Researcher: The target is a cyanobacterial (2Fe-2S)-binding protein: MTFQHPSSSPSPSSPSSHPPISPSISLHFPNTDYPAIAVDPHQPLYANLTLHNSPILFGCRTGICGTCLVAATGDMLSADADEQEVLDILAPHCPTVRLACQIHAIGDLTLTPLQQNPS

The starting minibinder is: SNMTFKEVLIVYKNMFPKIYEFMKENYGLAAEEIPDDGEEFDDENAEMMRKILREYRDWRKRR

The two are predicted to dock like this:
Amino acid sequence: MTFQHPSSSPSPSSPSSHPPISPSISLHFPNTDYPAIAVDPHQPLYANLTLHNSPILFGCRTGICGTCLVAATGDMLSADADEQEVLDILAPHCPTVRLACQIHAIGDLTLTPLQQNPS
Amino acid sequence: SNMTFKEVLIVYKNMFPKIYEFMKENYGLAAEEIPDDGEEFDDENAEMMRKILREYRDWRKRR
Repeated sequence: MTFQHPSSSPSPSSPSSHPPISPSISLHFPNTDYPAIAVDPHQPLYANLTLHNSPILFGCRTGICGTCLVAATGDMLSADADEQEVLDILAPHCPTVRLACQIHAIGDLTLTPLQQNPS
Repeated sequence: SNMTFKEVLIVYKNMFPKIYEFMKENYGLAAEEIPDDGEEFDDENAEMMRKILREYRDWRKRR
């Protein structure tokens, strides 16, 4: 009781807040000042990425606006037909390019925004 | 939150200049003519842009 509860409330350390852990994955942003970040792969990338922790711009969540275009390597599902159609229009001849808002990560990823030179 | 439609067009002007010129010439979509405080890019904007991208693809193939 001491530690009780009082506060035991969550404040400290409710260890029971540790259900079976969903594996997290690491996102890496080479050649930027952004350190790697761990995220839940069951969430879309934009759920955890902001202007403060990532170099990626998410202008929309529909896979059309092109602001989230990245070169991506690592473990992810292939682009579906709708995404691939947009990629073929926006970035023809760029085989590693994805729309980051549409990526379904399976494991760790390396993401590089396709910013303009000398961006 | 999402970018505004104007901000998206500015990205297109910088990153996809050929597509942006197509949008200006055929749809009158010029970023400088859109107010800075416009609404966020929404699902209707996305649907319109998807149609424009498909028309650009078809136009590009025929030149």

Where do they meet?

Modeller: The binder covers the target's loop from Leu57 to Thr67, a helix carrying Glu85, Ile89 and Leu90, and Leu69 on a strand. All structures and binding effects here are computed estimates that only experiments could confirm.

Researcher: What about changing binder phenylalanine 41 to tryptophan, leucine 53 to glutamine and arginine 54 to glutamine? Phe41, in a loop, contacts target Cys60, Ile64 and Cys65. On helix 3, Leu53 contacts Ile64, Ile89 and Leu90, while Arg54 salt-bridges Glu85.

Modeller: Together they are predicted to be tolerated, with little change, so the start remains the best design so far. Trp41 keeps both cysteine contacts, and the glutamines hydrogen-bond to Ile64's backbone and Glu85, perhaps offsetting lost packing and charge.

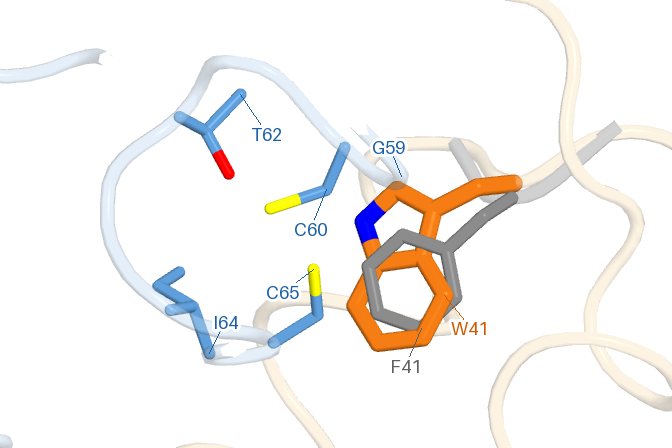
Phenylalanine 41 to tryptophan near target Cys60, Ile64 and Cys65, with the old side chain gray, the new orange and the target blue. Here and below, any dashes link polar atoms that lie close in one sampled model; a bond that most other predictions lack is treated as absent in the text.

Researcher: And valine 11 to leucine with arginine 54 to serine? Val11, on helix 1, rests against target Thr67.

Modeller: This design is predicted to bind far worse. Leu11 still meets Thr67, but binder Met3 no longer does. Ser54 hydrogen-bonds to Glu85 as glutamine did, so the missing salt bridge seems an incomplete explanation.

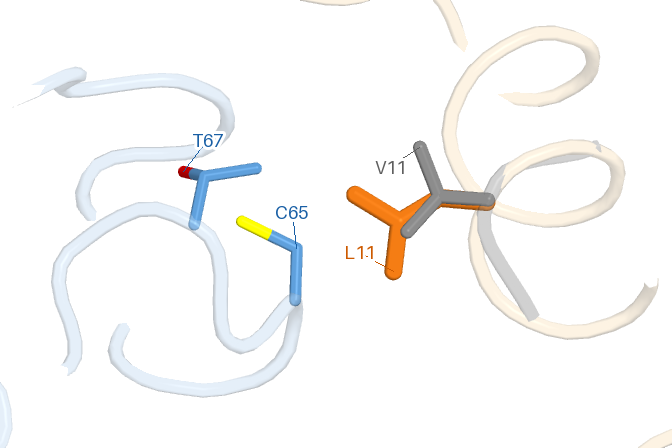
Valine 11 to leucine near target Cys65 and Thr67, with the old binder overlaid on the new pose.

Researcher: Take phenylalanine 16 to leucine, aspartate 43 to glutamate and leucine 53 to phenylalanine. Phe16, in a loop, contacts target Leu69 and Leu90; Asp43 grazes Thr62.

Modeller: The combination is predicted to be very damaging. No reliable binding arrangement emerges, though a ring at 53 might crowd the site.

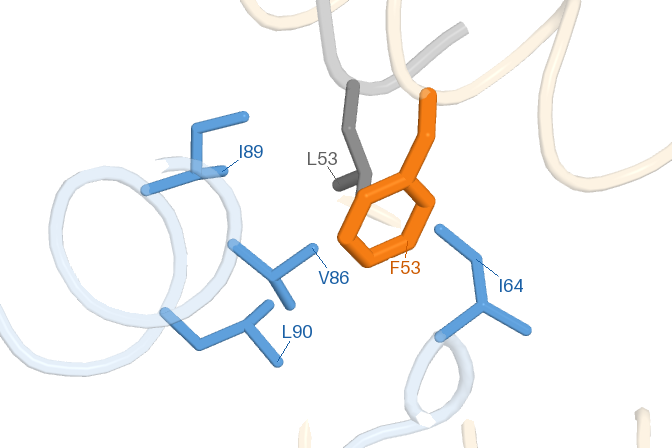
Leucine 53 to phenylalanine near target Ile64, Ile89 and Leu90.

Researcher: How about asparagine 2 to isoleucine, phenylalanine 16 to methionine and arginine 50 to glutamine? Asn2 skims the target loop; Arg50, on helix 3, contacts Ile64 and hydrogen-bonds to Thr62's backbone.

Modeller: The binder is predicted to bind much more weakly. Ile2 meets Arg61, but Met16 loses Leu69 and Gln50 loses the hydrogen bond. Either loss could contribute.

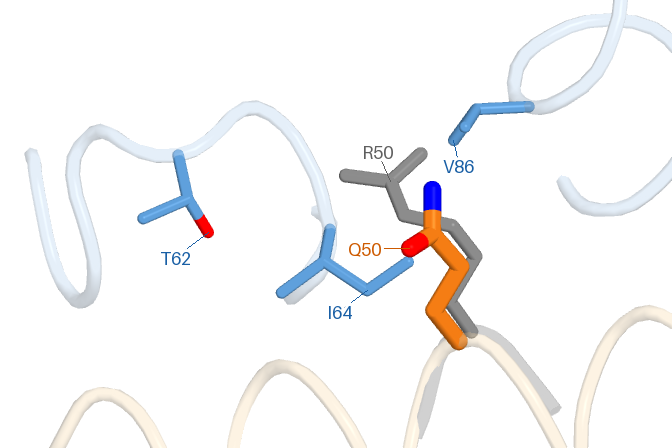
Arginine 50 to glutamine near target Thr62 and Ile64.

Researcher: What of phenylalanine 41 to tyrosine and leucine 53 to valine, both touching target Ile64?

Modeller: They are predicted to be highly damaging, leaving the binder's placement uncertain. Tyrosine's hydroxyl may suit the nonpolar patch poorly, or valine may be too short.

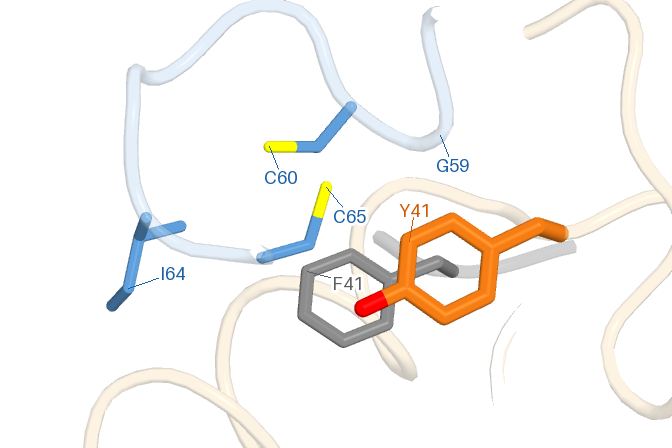
Phenylalanine 41 to tyrosine near target Cys60, Ile64 and Cys65.

Researcher: Consider alanine 46 to proline, arginine 50 to tyrosine and leucine 53 to lysine, all on helix 3. Ala46 lies against target Thr62.

Modeller: This design is predicted to bind far worse, without a dependable pose. Proline could distort the helix, and lysine could bury a charge.

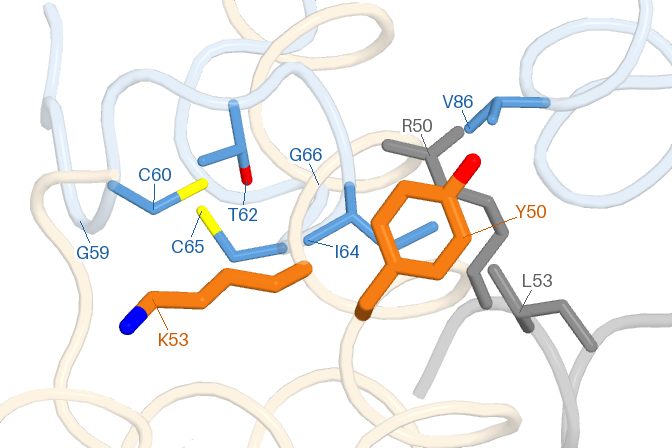
Leucine 53 to lysine and arginine 50 to tyrosine, overlaid on the earlier pose near target Thr62 and Ile64.

Researcher: And isoleucine 19 to leucine, arginine 54 to glycine and tyrosine 56 to glutamate? Ile19, on helix 2, brushes target Ile89 and Leu90; Tyr56 rests on Ile89.

Modeller: These are predicted to be very damaging, and no convincing complex forms. Glycine may loosen helix 3, while glutamate brings negative charge toward an acidic target helix.

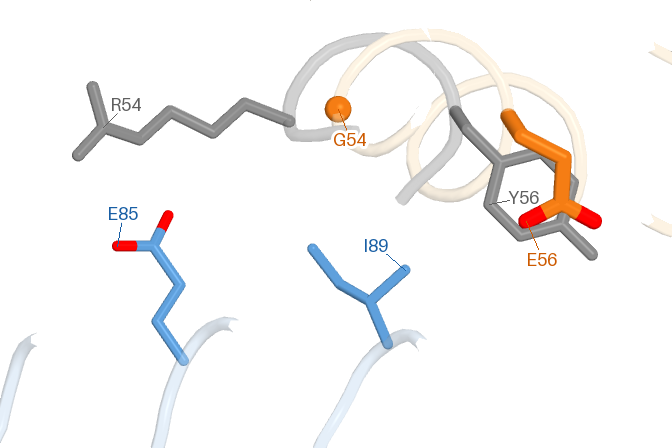
Arginine 54 to glycine and tyrosine 56 to glutamate near target Glu85 and Ile89.

Researcher: Suppose isoleucine 19 to leucine comes with arginine 57 to glutamine. Arg57 salt-bridges target Glu85 and contacts Ile89.

Modeller: That design is predicted to bind more weakly. Gln57 keeps Ile89 but loses the salt bridge, and binder Tyr12 and Leu53 lose Leu90. Charge and packing probably both suffer.

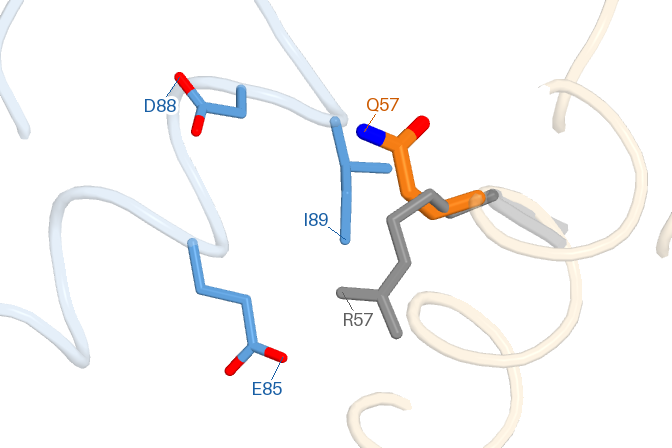
Arginine 57 to glutamine near target Glu85, Asp88 and Ile89.

Researcher: What about valine 11 to proline and arginine 50 to glutamate, at the contacts with target Thr67, Thr62 and Ile64?

Modeller: The pair is predicted to bind far worse, with no trustworthy pose. Proline may disrupt helix 1, and glutamate cannot donate arginine's hydrogen bond.

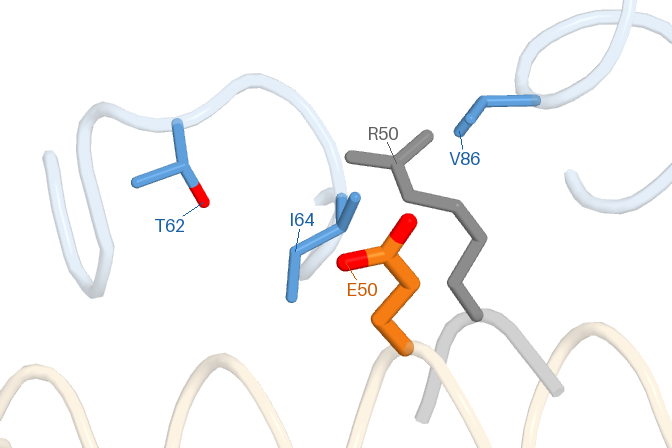
Arginine 50 to glutamate near target Thr62 and Ile64.

Researcher: Take tyrosine 12 to glycine, alanine 46 to arginine and methionine 49 to phenylalanine. Tyr12, on helix 1, contacts target Cys65 and Leu90 and hydrogen-bonds to Ile64's backbone. Ala46 meets Thr62, and Met49 grazes Ile64.

Modeller: This is predicted to bind better and becomes the best design so far. Gly12 makes no lasting contact, but Arg46 spans Thr62 and Ile64, and Phe49 covers Ile64 and Cys65. The new ring may use space the tyrosine vacates, though no replacement can be credited alone.

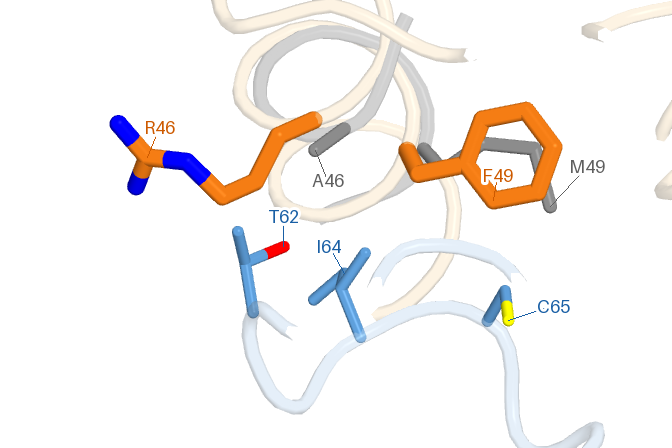
Alanine 46 to arginine and methionine 49 to phenylalanine near target Thr62, Ile64 and Cys65.

Researcher: On that design, what of valine 8 to alanine and valine 11 to tyrosine? Val8 contacts target Cys65; Val11 now only brushes Leu57 and Thr67.

Modeller: It is predicted to bind much more weakly. Tyr11 packs against both, but Ala8 loses Cys65 and binder Phe41 loses Ile64, suggesting a poorer fit around the loop.

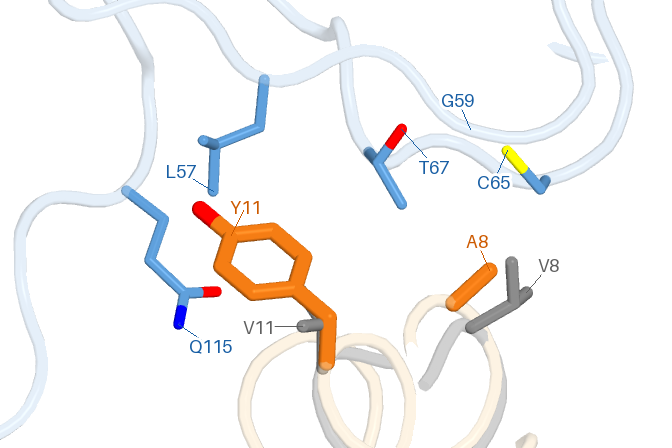
Valine 11 to tyrosine and valine 8 to alanine near target Leu57, Cys65 and Thr67.

Researcher: And asparagine 2 to serine, methionine 15 to lysine and arginine 54 to lysine? Asn2 skims target Arg61, Met15 on helix 1 contacts Thr67 and Gln115, and Arg54 pairs with Glu85.

Modeller: The set is predicted to be very damaging. All three new residues make only glancing contacts. Lys54 loses the salt bridge despite its charge, and Lys15 probably packs less well than methionine.

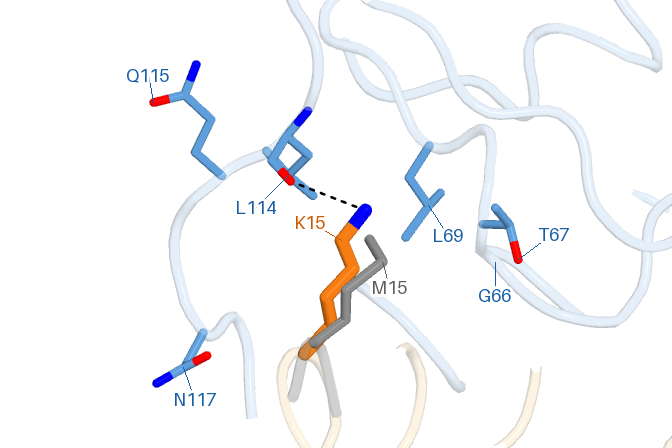
Methionine 15 to lysine near target Thr67, Leu69 and Gln115.

Researcher: Consider arginine 46 to lysine, arginine 54 to isoleucine and arginine 60 to alanine. Arg46 spans target Thr62 and Ile64; Arg60, on helix 3, hydrogen-bonds to Ile89's backbone.

Modeller: This design is predicted to bind far worse. Lys46 loses Ile64, Ile54 cannot pair with Glu85, and Ala60 falls short of the target. Binder Arg50 gains a salt bridge to Glu85, apparently too little to compensate.

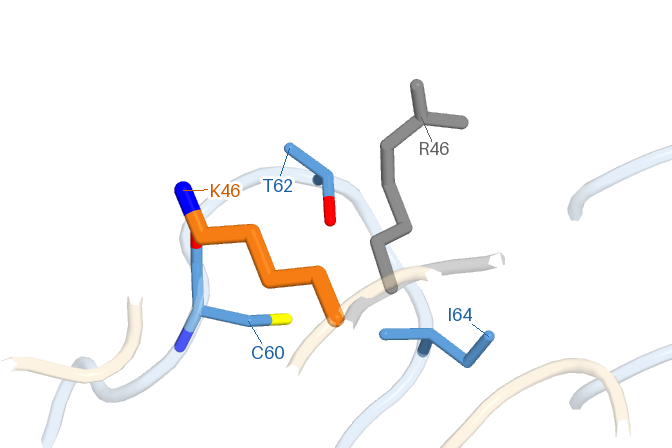
Arginine 46 to lysine near target Thr62 and Ile64.

Researcher: What about glutamate 25 to aspartate on helix 2, and glycine 38 to serine in a loop? Neither steadily touches the target.

Modeller: They are predicted to be advantageous, giving the new best design so far. Both stay off the interface, while binder Val11 regains Thr67. The contacts offer little explanation.

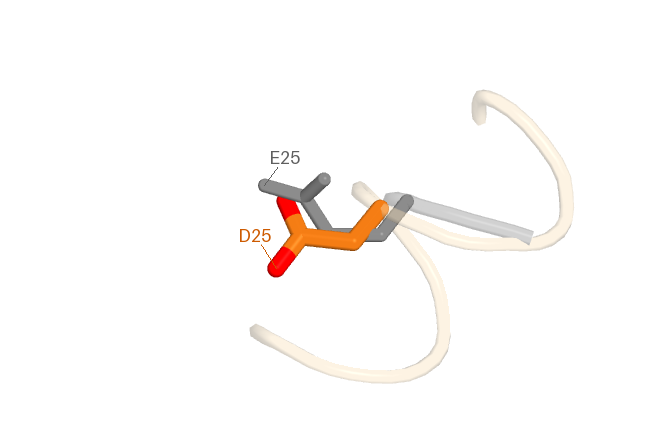
Glutamate 25 to aspartate, with no target residue close enough to draw.

Researcher: From there, take methionine 15 to leucine, arginine 50 to alanine and arginine 60 to histidine. These contact target Gly66, Thr67 and Gln115; Ile64; and Ile89's backbone, respectively.

Modeller: The result is predicted to bind worse. Leu15 and Ala50 only graze the target, and His60 loses the hydrogen bond. The shorter side chains probably lack reach.

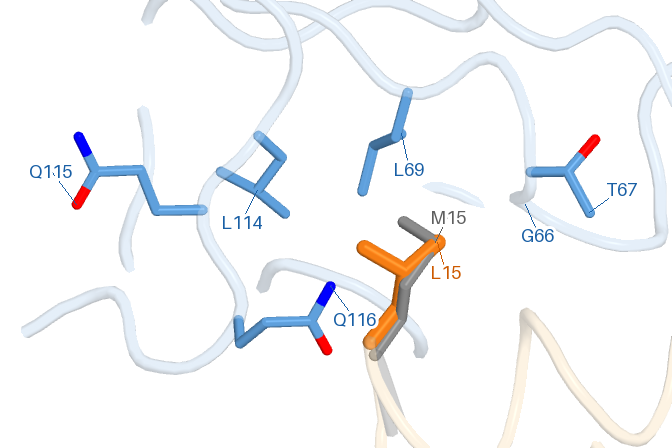
Methionine 15 to leucine near target Gly66, Thr67 and Gln115.

Researcher: And lysine 18 to glutamate on helix 2, alanine 30 to aspartate in a loop, and asparagine 45 to histidine on helix 3? None has a lasting target contact.

Modeller: This design is predicted to bind more tightly and becomes the best design so far. The new residues also stay clear, but binder Tyr56 gains contact with Ile89. Any effect is presumably indirect.

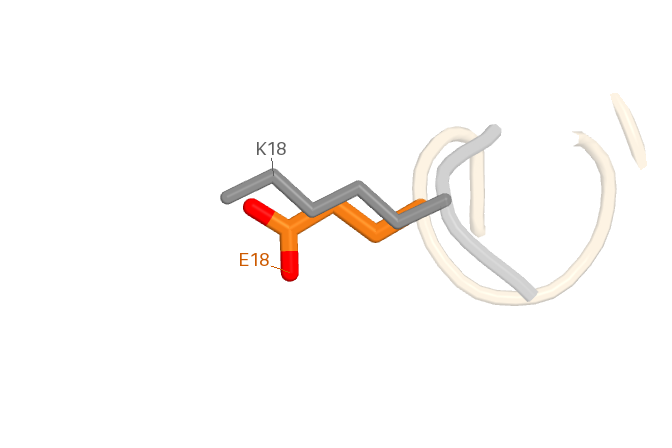
Lysine 18 to glutamate, with no target residue near enough to show.

Researcher: What of asparagine 2 to glycine, arginine 54 to asparagine and arginine 60 to tyrosine? Asn2 now hydrogen-bonds to target Arg61, Arg54 pairs with Glu85, and Arg60 bonds to the Asp88 and Ile89 backbones.

Modeller: They are predicted to be damaging. All those polar links disappear, and a new backbone bond from binder Ser1 to Arg61 seems insufficient to replace them.

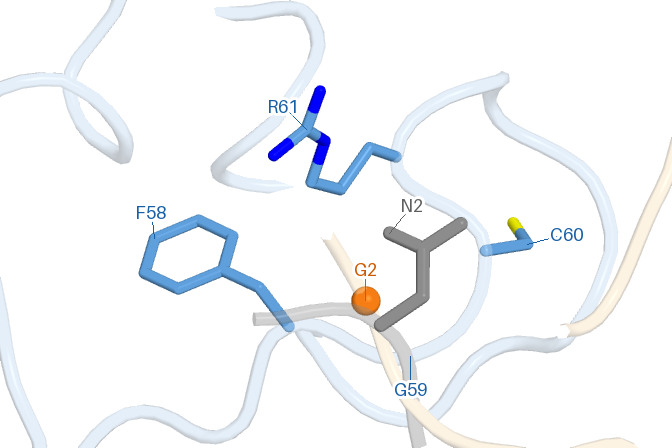
Asparagine 2 to glycine near target Gly59, Cys60 and Arg61.

Researcher: How about phenylalanine 49 to leucine and arginine 57 to glutamate? Phe49 covers target Cys65; Arg57 contacts Glu85 and Ile89.

Modeller: The pair is predicted to bind far more weakly. Leu49 meets Ile64 instead of Cys65, and binder Met3 loses its backbone bond to Gly59. Glu57 keeps Ile89 but likely repels Glu85.

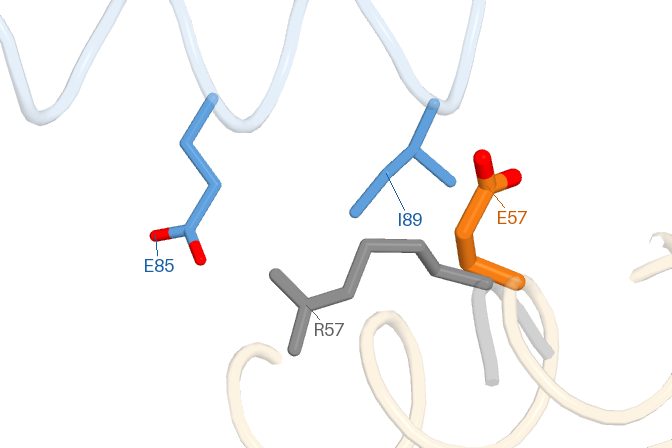
Arginine 57 to glutamate near target Glu85 and Ile89.

Researcher: Which design is best overall?

Modeller: The one carrying Gly12, Glu18, Asp25, Asp30, Ser38, His45, Arg46 and Phe49 is predicted to bind far better than the start: SNMTFKEVLIVGKNMFPEIYEFMKDNYGLDAEEIPDDSEEFDDEHREMFRKILREYRDWRKRR

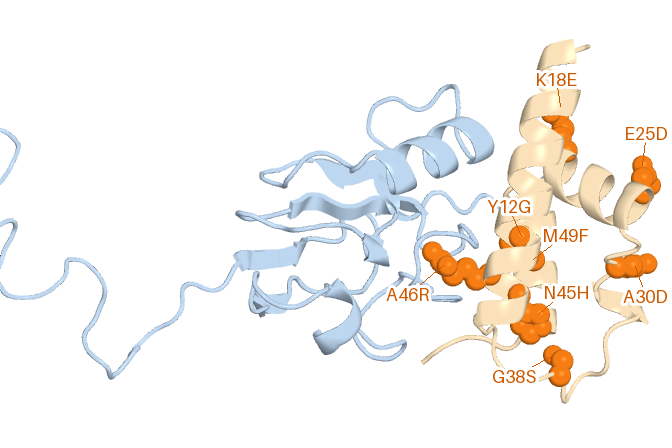
The final complex, target pale blue and binder pale orange, with changed side chains as orange spheres.

Researcher: What does this target want from a binder?

Modeller: The predictions favor nonpolar cover around target Ile64 and Cys65, supplied by binder Val8, Phe41, Phe49 and Leu53, with long arginines at 46 and 50 alongside. Binder Val11 and Met15 cover target Thr67, Phe16 meets Leu69 and Leu90, and Tyr56 meets Ile89.

At the edges, they favor binder Arg54 and Arg57 facing target Glu85, Arg60 bonding to the Asp88 and Ile89 backbones, and Asn2 and Met3 bonding to Arg61 and Gly59. Glutamines at 53 and 54 are tolerated together with Trp41. The predictions disfavor helical prolines, acidic residues facing the Glu85 helix, lysine at packing positions and shortening the interface arginines, although grouped replacements leave individual effects uncertain.